# Mutations in a nanobody modelled against the molybdopterin synthase sulfur carrier subunit

## Starting design

The starting design is a 119-residue nanobody (VHH), modelled against a strand-rich face of the molybdopterin synthase sulfur carrier subunit from Pseudomonadota. All structures and binding outcomes here come from computed models of the interface, not from measurement.

Target sequence: MSKPITLLYFAWLRERIGLAHEEIVLPDDVDTVEALIGYLRARGPRYAEALRPHETIRCAINQDFVEAGSRIHANDEVAFFPPVTGG

Starting binder sequence: EVQLVESGGGLVQPGGSLRLSCAASGRTSGIREIGWFRQAPGQEREFVALIHLKLGVTDYSDSAKGRFTISRDNAKNTVYLQMNSLKPEDTGVYFCAAELRGSLEWSYWGQGTQVTVSS

A model of the two together, with the target as the first chain:
Amino acid sequence: MSKPITLLYFAWLRERIGLAHEEIVLPDDVDTVEALIGYLRARGPRYAEALRPHETIRCAINQDFVEAGSRIHANDEVAFFPPVTGG
Amino acid sequence: EVQLVESGGGLVQPGGSLRLSCAASGRTSGIREIGWFRQAPGQEREFVALIHLKLGVTDYSDSAKGRFTISRDNAKNTVYLQMNSLKPEDTGVYFCAAELRGSLEWSYWGQGTQVTVSS
Repeated sequence: MSKPITLLYFAWLRERIGLAHEEIVLPDDVDTVEALIGYLRARGPRYAEALRPHETIRCAINQDFVEAGSRIHANDEVAFFPPVTGG
Repeated sequence: EVQLVESGGGLVQPGGSLRLSCAASGRTSGIREIGWFRQAPGQEREFVALIHLKLGVTDYSDSAKGRFTISRDNAKNTVYLQMNSLKPEDTGVYFCAAELRGSLEWSYWGQGTQVTVSS
């Protein structure tokens, strides 16, 4: 099964990753925000640096704040942003 | 059907400040983000700042960081761009724009307000 999602990146996450948004298709076993972060970190050094474990990253699914254990479904819009936007 | 109207532009000396307003009307409940862009003569329109209306998340271009602040009023119908420490290179027409939920494009644009920074 395919699980297409849209990713949005803000502030220094956007700068470090080099994209404001992207569309990707997730494997079926990547079904939580925590699993998604791990999947993205494995894509390359820019993602690994942006999504470091020591950084507190906030997440929203379909414009609602969510926690790391929250489930991701096909066609979800997942936003990542820092807890202190703009400094 | 979203209408955006900018105001607050003008002539200001270097080092001065201006506050731009973007008034949104129409079917505003579908707006995900409001952003500010600017365009100098002979240049491409460039991103300045944005605010995500539900989440309150903001983002800035490198040229805006530390000098400009985007904000919204409590009624959620007006977005502001406070511009401090203005420089001649900030001169241009400033546009606000709206990006709707389910879209990755800035679908609605205001007519623009002129900002001129000159001594």

Numbering runs sequentially along each chain rather than following an antibody scheme. The binder's CDR2 makes much of the contact: Leu50, Leu55 and Val57 cover a largely hydrophobic patch around target Phe10 and Phe81, while His52 and Lys54 lie against target Gln63. Salt bridges join binder Arg32, Asp59 and Lys65 to target Glu77, Arg14 and Glu15, respectively. CDR3 reaches the target through Arg101 and Leu104.

Each trial mutates the best design so far and is compared with it.

## Trial 1: p.Leu104Asn

Binder Leu104, in CDR3, rests on target Thr6 and His21. Applied to this binder, p.Leu104Asn yields a looser predicted binder. The model cannot place the variant reliably, perhaps because a short polar amide covers these strand residues less well than leucine.

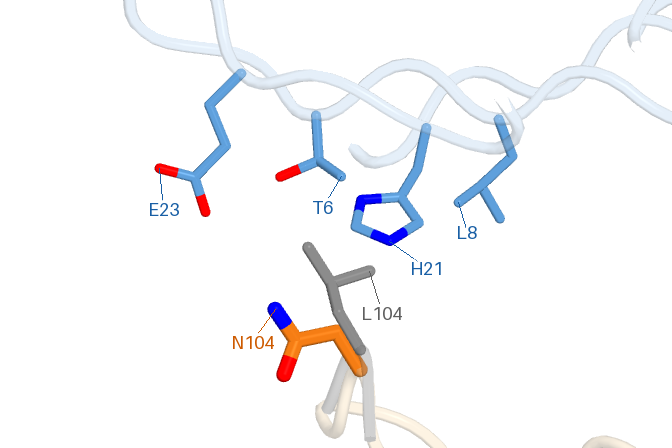
The p.Leu104Asn site with target Thr6, Leu8, His21 and Glu23, showing the old side chain in gray, the new one in orange and target residues in blue. Here and below, any dashes link polar atoms that lie close in one sampled model; the text goes by what most predictions agree on, which may be fewer bonds.

## Trial 2: p.Gly102Lys

Binder Gly102, in CDR3, only grazes target Glu77. In the presence of p.Gly102Lys, predicted binding appears diminished. No dependable arrangement emerges. Lysine could in principle pair with the glutamate, but the loop may need glycine's flexibility or small size.

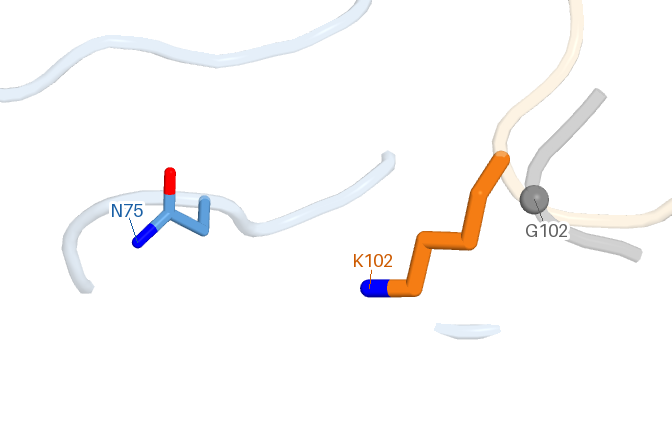
The p.Gly102Lys site with target Asn75.

## Trial 3: p.Glu33Ile

Binder Glu33, in CDR1, lies against target Phe10. The p.Glu33Ile variant shows a loss of predicted affinity, and its placement is uncertain. Although a hydrophobic residue might seem suited to a phenyl ring, isoleucine's branched bulk may fit poorly here.

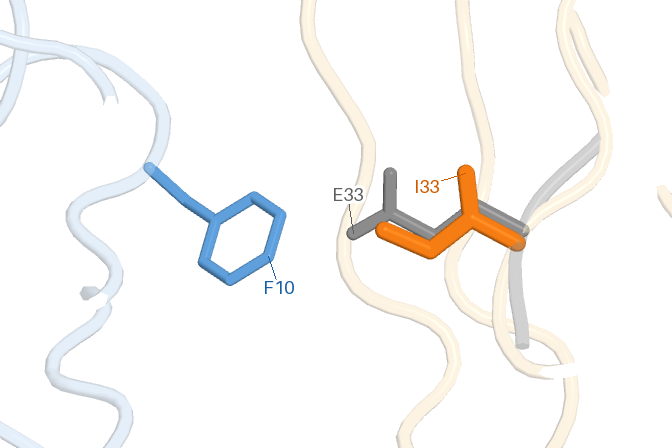
The p.Glu33Ile site with target Phe10.

## Trial 4: p.Leu50Ile

Binder Leu50, in CDR2, also contacts target Phe10. Introducing p.Leu50Ile yields a binder predicted to hold less tightly, with no well-defined docking position. The two residues are isomers, which suggests that shape matters here as well as hydrophobicity.

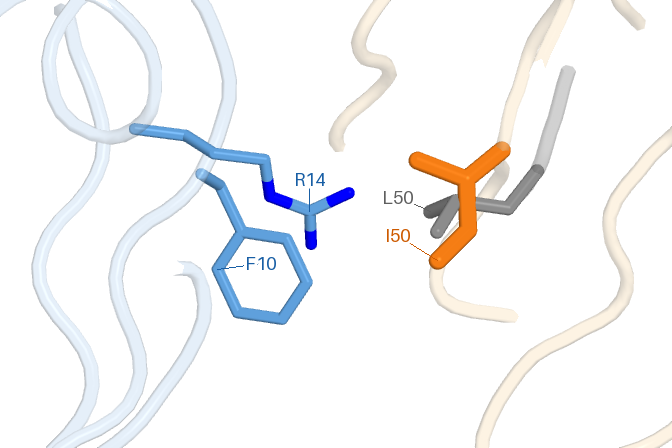
The p.Leu50Ile site with target Phe10 and Arg14.

## Trial 5: p.Glu33Lys

This mutation reverses the charge of binder Glu33, beside target Phe10. With p.Glu33Lys present, binding appears reduced in the prediction. The complex is too uncertain to assign contacts. Like isoleucine, lysine may be difficult to accommodate next to the ring.

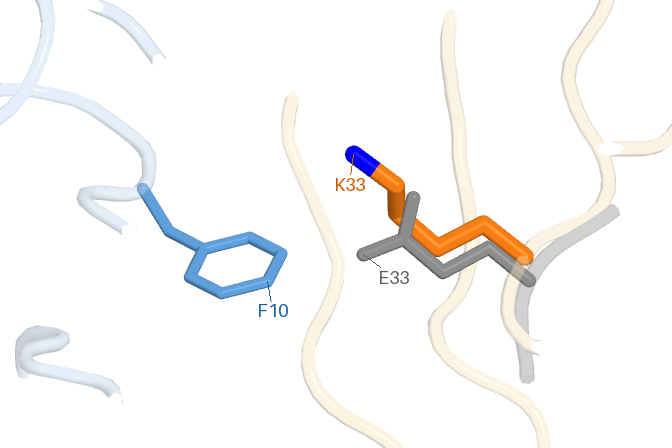
The p.Glu33Lys site with target Phe10.

## Trial 6: p.Lys54Met

Binder Lys54, in CDR2, leans on target Gln63. For p.Lys54Met, predicted affinity falls, and the model does not settle on a binding mode. Methionine retains much of the length but lacks the positive charge, which may suit a target loop that also carries Asp64.

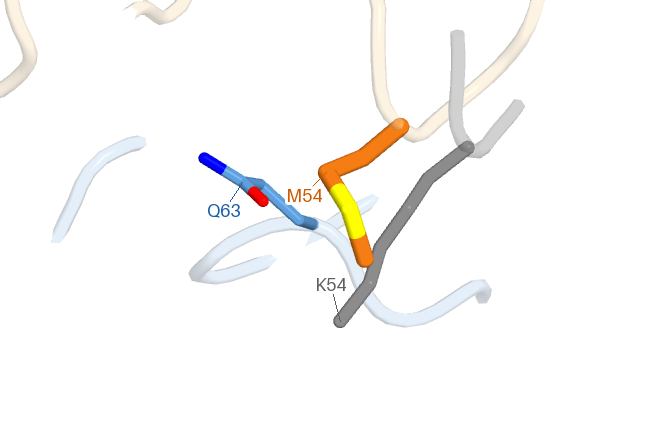
The p.Lys54Met site with target Gln63.

## Trial 7: p.Arg32Thr

Binder Arg32, in CDR1, contacts target Leu8 and forms a salt bridge with target Glu77. Applying p.Arg32Thr yields a weaker predicted binder, whose position on the target is unresolved. Threonine is short and neutral, so it probably replaces neither interaction.

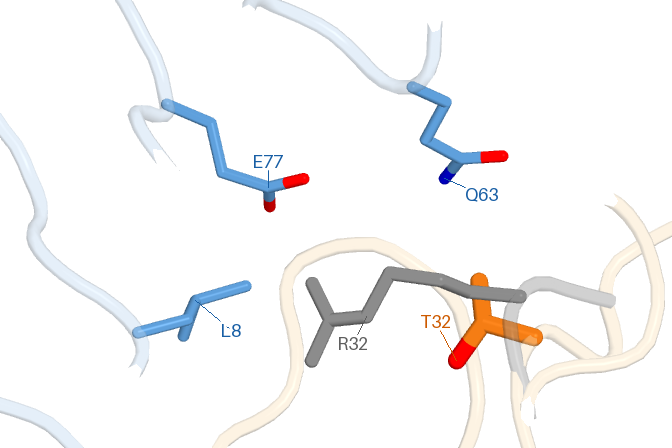
The p.Arg32Thr site with target Leu8, Gln63 and Glu77.

## Trial 8: p.Leu50Tyr + p.Leu104Gln

Binder Leu50 touches target Phe10, and binder Leu104 touches target Thr6 and His21. With p.Leu50Tyr + p.Leu104Gln, modelled binding appears diminished. No trustworthy complex is obtained. Extra bulk at position 50, added polarity at 104, or both could be responsible.

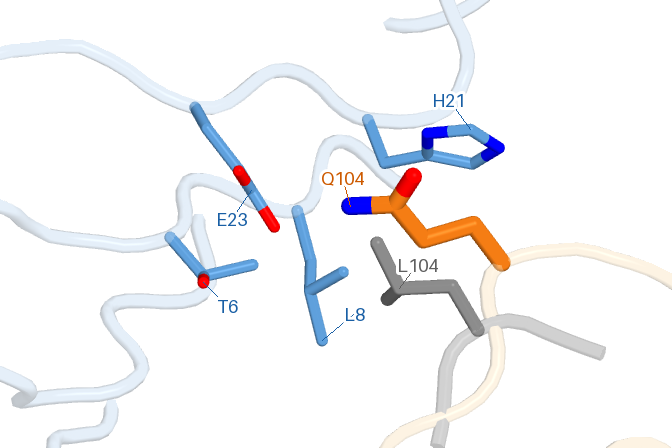
The p.Leu104Gln site with target Thr6, Leu8, His21 and Glu23.

## Trial 9: p.Glu33Phe

Here an aromatic ring replaces binder Glu33, next to target Phe10. The p.Glu33Phe variant loses predicted affinity. Its docking is unreliable, giving no evidence of ring stacking. Together with isoleucine and lysine, this suggests that the position has little room for bulk.

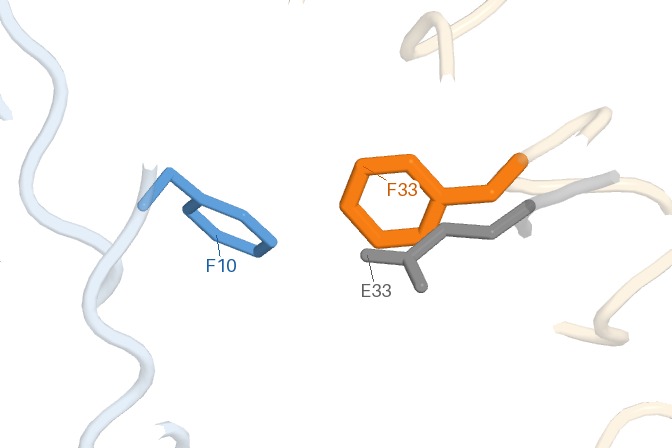
The p.Glu33Phe site with target Phe10.

## Trial 10: p.Leu55Phe + p.Gly102Phe

Binder Leu55 nestles among target Ala60, Gln63, Phe65 and Phe81, while binder Gly102 skims target Glu77. Applied together, p.Leu55Phe + p.Gly102Phe yield a looser predicted binder with no settled orientation. Either ring could crowd its surroundings, and their effects cannot be separated. The starting design remains the best design so far.

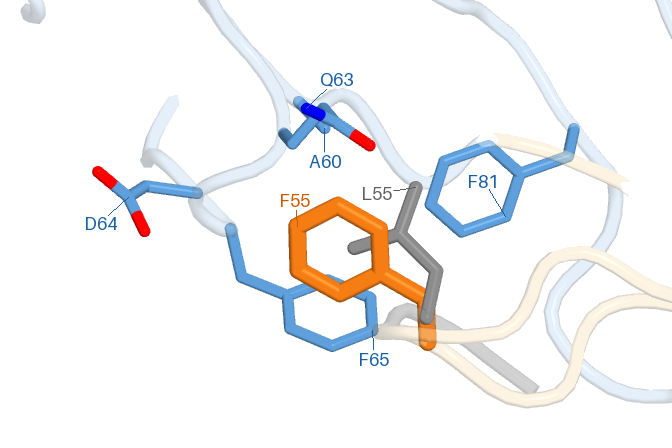
The p.Leu55Phe site, with the variant laid onto the earlier design's pose, among target Ala60, Gln63, Asp64, Phe65 and Phe81.

## Trial 11: p.Glu99Gln

Binder Glu99, in CDR3, has no persistent contact with the target. In the presence of p.Glu99Gln, predicted binding appears greatly enhanced, and the mutation is carried forward. Gln99 makes no lasting contact either, so direct interactions do not explain the gain. Removing the charge might stabilize the CDR3 conformation or ease repulsion from acidic target residues.

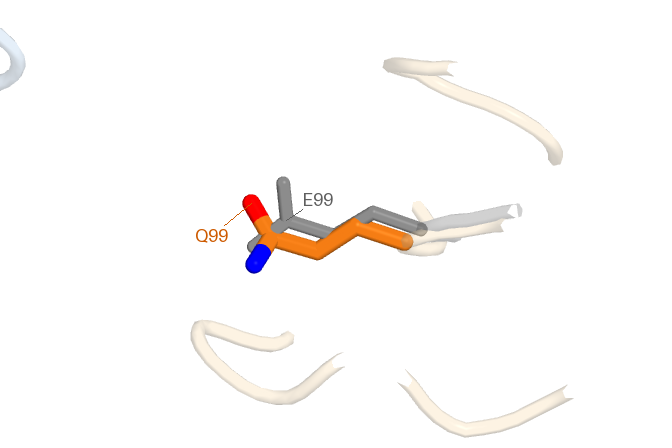
The p.Glu99Gln site, with no target residue close enough to be drawn.

## Trial 12: p.Leu55Met

Binder Leu55 occupies the hollow formed by target Ala60, Gln63, Phe65 and Phe81. The p.Leu55Met variant shows a large loss of predicted affinity against the best design so far, and it cannot be positioned with confidence. Methionine is hydrophobic too, but its flexible, unbranched chain probably fills this space less snugly.

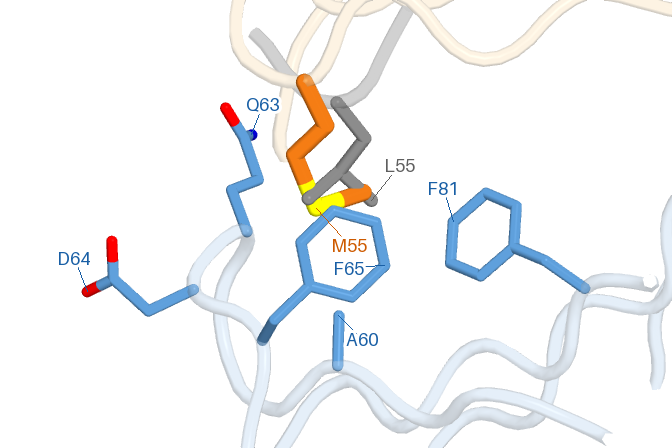
The p.Leu55Met site with target Ala60, Gln63, Asp64, Phe65 and Phe81.

## Trial 13: p.Leu55Tyr + p.Leu104Arg

Binder Leu55 sits in that same hollow, and binder Leu104 now contacts target Glu23 as well as Thr6 and His21. Introducing p.Leu55Tyr + p.Leu104Arg yields a much looser predicted binder. The model offers no credible complex, so any pairing of arginine with Glu23 is unconfirmed. Both leucines have proved sensitive individually, and either change could account for the loss.

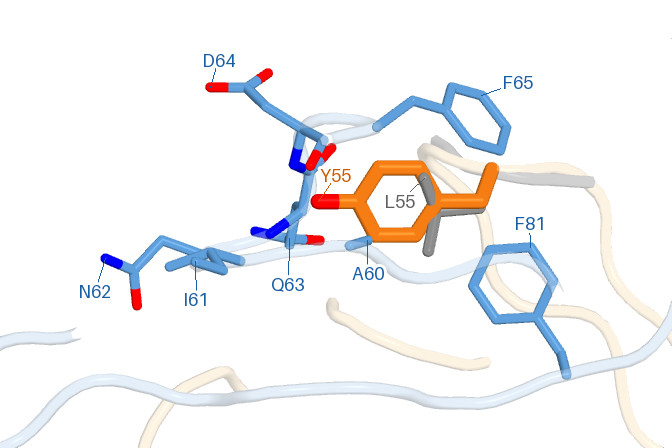
The p.Leu55Tyr site, with the variant laid onto the earlier design's pose, beside target Ala60, Ile61, Asn62, Gln63, Asp64, Phe65 and Phe81.

## Trial 14: p.Leu50Phe

Binder Leu50 abuts target Phe10. With p.Leu50Phe, predicted binding appears sharply diminished, and the binding geometry becomes indeterminate. As with isoleucine, hydrophobicity is not enough; the space beside Phe10 seems to match leucine's shape closely.

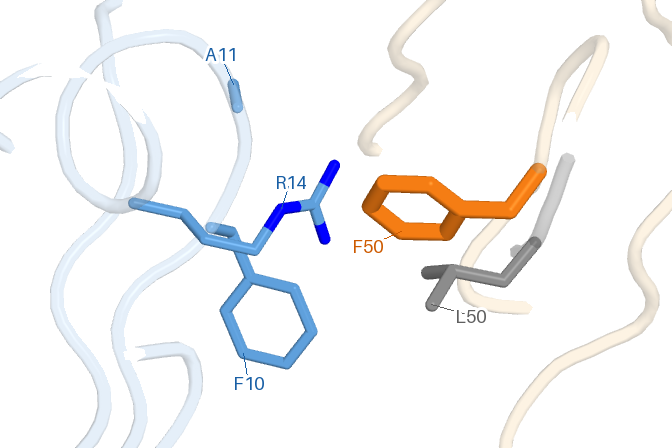
The p.Leu50Phe site with target Phe10, Ala11 and Arg14.

## Trial 15: p.Glu33Ser + p.Thr58Leu

Binder Glu33 contacts target Phe10, and binder Thr58, in CDR2, brushes target Ala11. The p.Glu33Ser + p.Thr58Leu variant gains predicted affinity and becomes the best design so far.

Ser33 has no sustained target contact, Leu58 reaches the target's C-terminal Gly87, and binder His52 gains a hydrogen bond to target Gln63. A small residue at position 33 may let neighboring side chains settle, consistent with the losses from larger replacements. Neither mutation is tested alone, however, so the gain belongs to the pair.

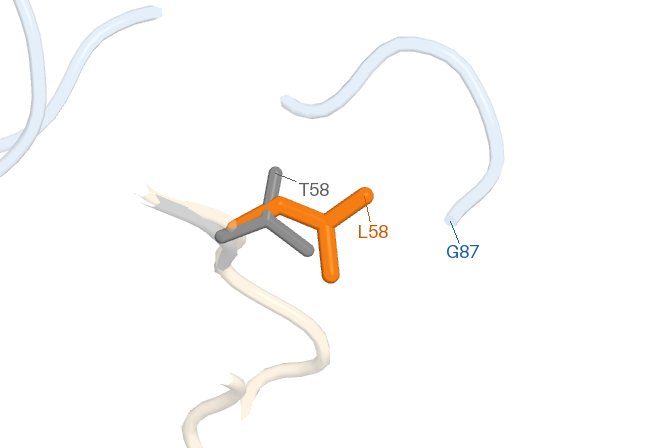
The p.Thr58Leu site with target Gly87.

## Trial 16: p.Arg101His + p.Leu104Phe

In CDR3, binder Arg101 lies along target Gln63, and binder Leu104 covers target Thr6, His21 and Glu23. Applying p.Arg101His + p.Leu104Phe yields a less tight predicted binder.

His101 hydrogen-bonds to Gln63, and Phe104 trades Glu23 for target Leu8. Meanwhile, binder Arg32 loses its contact with Leu8, and binder His52 loses its hydrogen bond to Gln63. The new side chains may be displacing existing interactions, though neither can be singled out.

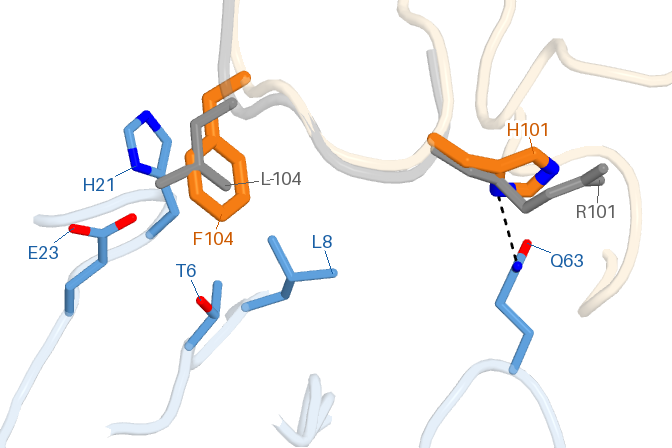
The p.Arg101His + p.Leu104Phe sites with target Thr6, Leu8, His21, Glu23 and Gln63.

## Trial 17: p.Leu104Tyr

Binder Leu104 again starts against target Thr6, His21 and Glu23. In the presence of p.Leu104Tyr, computed binding appears weakened. Tyr104 hydrogen-bonds to Thr6, touches His21 and target Leu8, and gives up Glu23. The added bond does not translate into a gain, possibly because a compact aliphatic side chain fits this surface better than a ring.

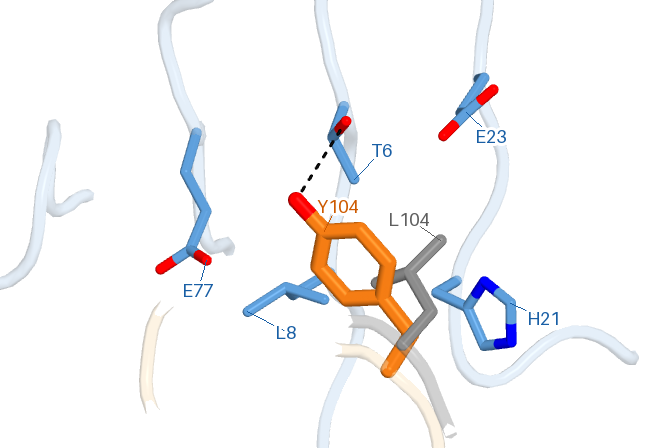
The p.Leu104Tyr site with target Thr6, Leu8, His21, Glu23 and Glu77.

## Trial 18: p.Arg101Tyr

Binder Arg101 contacts only target Gln63. For p.Arg101Tyr, predicted affinity rises, and the mutation is retained. Tyr101 keeps the Gln63 contact, extends to target Asn62 and Glu77, and hydrogen-bonds to Asn62. A broad ring with a polar tip probably suits this polar edge, supplying both surface coverage and a hydrogen bond.

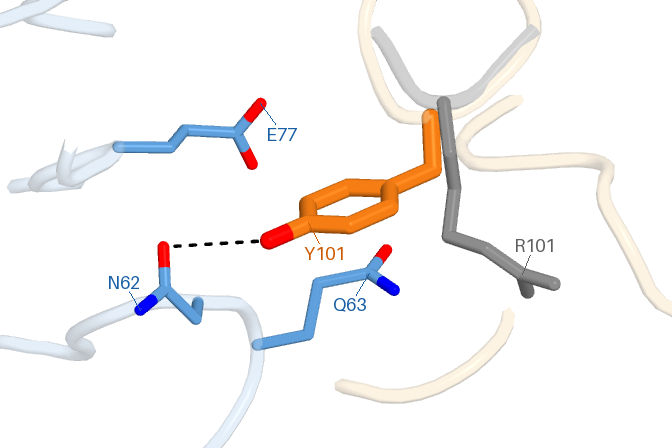
The p.Arg101Tyr site with target Asn62, Gln63 and Glu77.

## Final design

The best design overall carries p.Glu33Ser + p.Thr58Leu + p.Glu99Gln + p.Arg101Tyr. It is predicted to bind far better than the starting design, and its interface is modelled with confidence.

Final binder sequence: EVQLVESGGGLVQPGGSLRLSCAASGRTSGIRSIGWFRQAPGQEREFVALIHLKLGVLDYSDSAKGRFTISRDNAKNTVYLQMNSLKPEDTGVYFCAAQLYGSLEWSYWGQGTQVTVSS

In this complex, binder His52 also touches target Phe10, and binder Lys54 forms a salt bridge with target Asp64. The contact between binder Leu58 and target Gly87 is no longer evident.

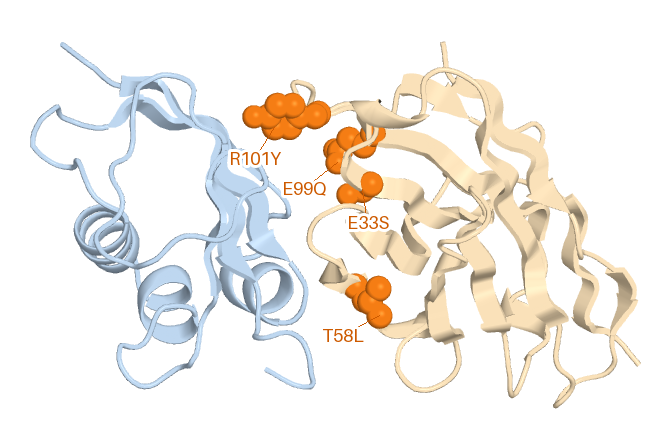
The whole final complex, with the target in pale blue, the binder in pale orange and side chains that differ from the start as orange spheres.

## What the target favors in a binder

The predictions favor a closely fitted aliphatic core: binder Leu50 against target Phe10, Leu55 among target Ala60, Gln63, Phe65 and Phe81, and Val57 across Phe10 and Phe81. Leucine is also preferred at binder position 104, over target Thr6, His21 and Glu23.

Around this core, the models favor complementary polar groups. Binder Arg32 and Lys54 pair with target Glu77 and Asp64, while binder His52 and Tyr101 hydrogen-bond to target Gln63 and Asn62. Binder Asp59, the Tyr60 backbone and Lys65 engage the target helix at Arg14 and Glu15, although mutations do not test these contacts. Away from direct contact, neutral glutamine is strongly favored over glutamate at binder position 99, and small Ser33 is favored in combination with Leu58.

The predictions argue against replacing binder Leu50, Leu55 or Leu104, even with other hydrophobic residues. They also disfavor bulky residues at binder positions 33 and 102, and removal of the positive charge at 32 or 54. A new hydrogen bond is not sufficient in itself, since the models reward one only where the existing contacts are largely preserved.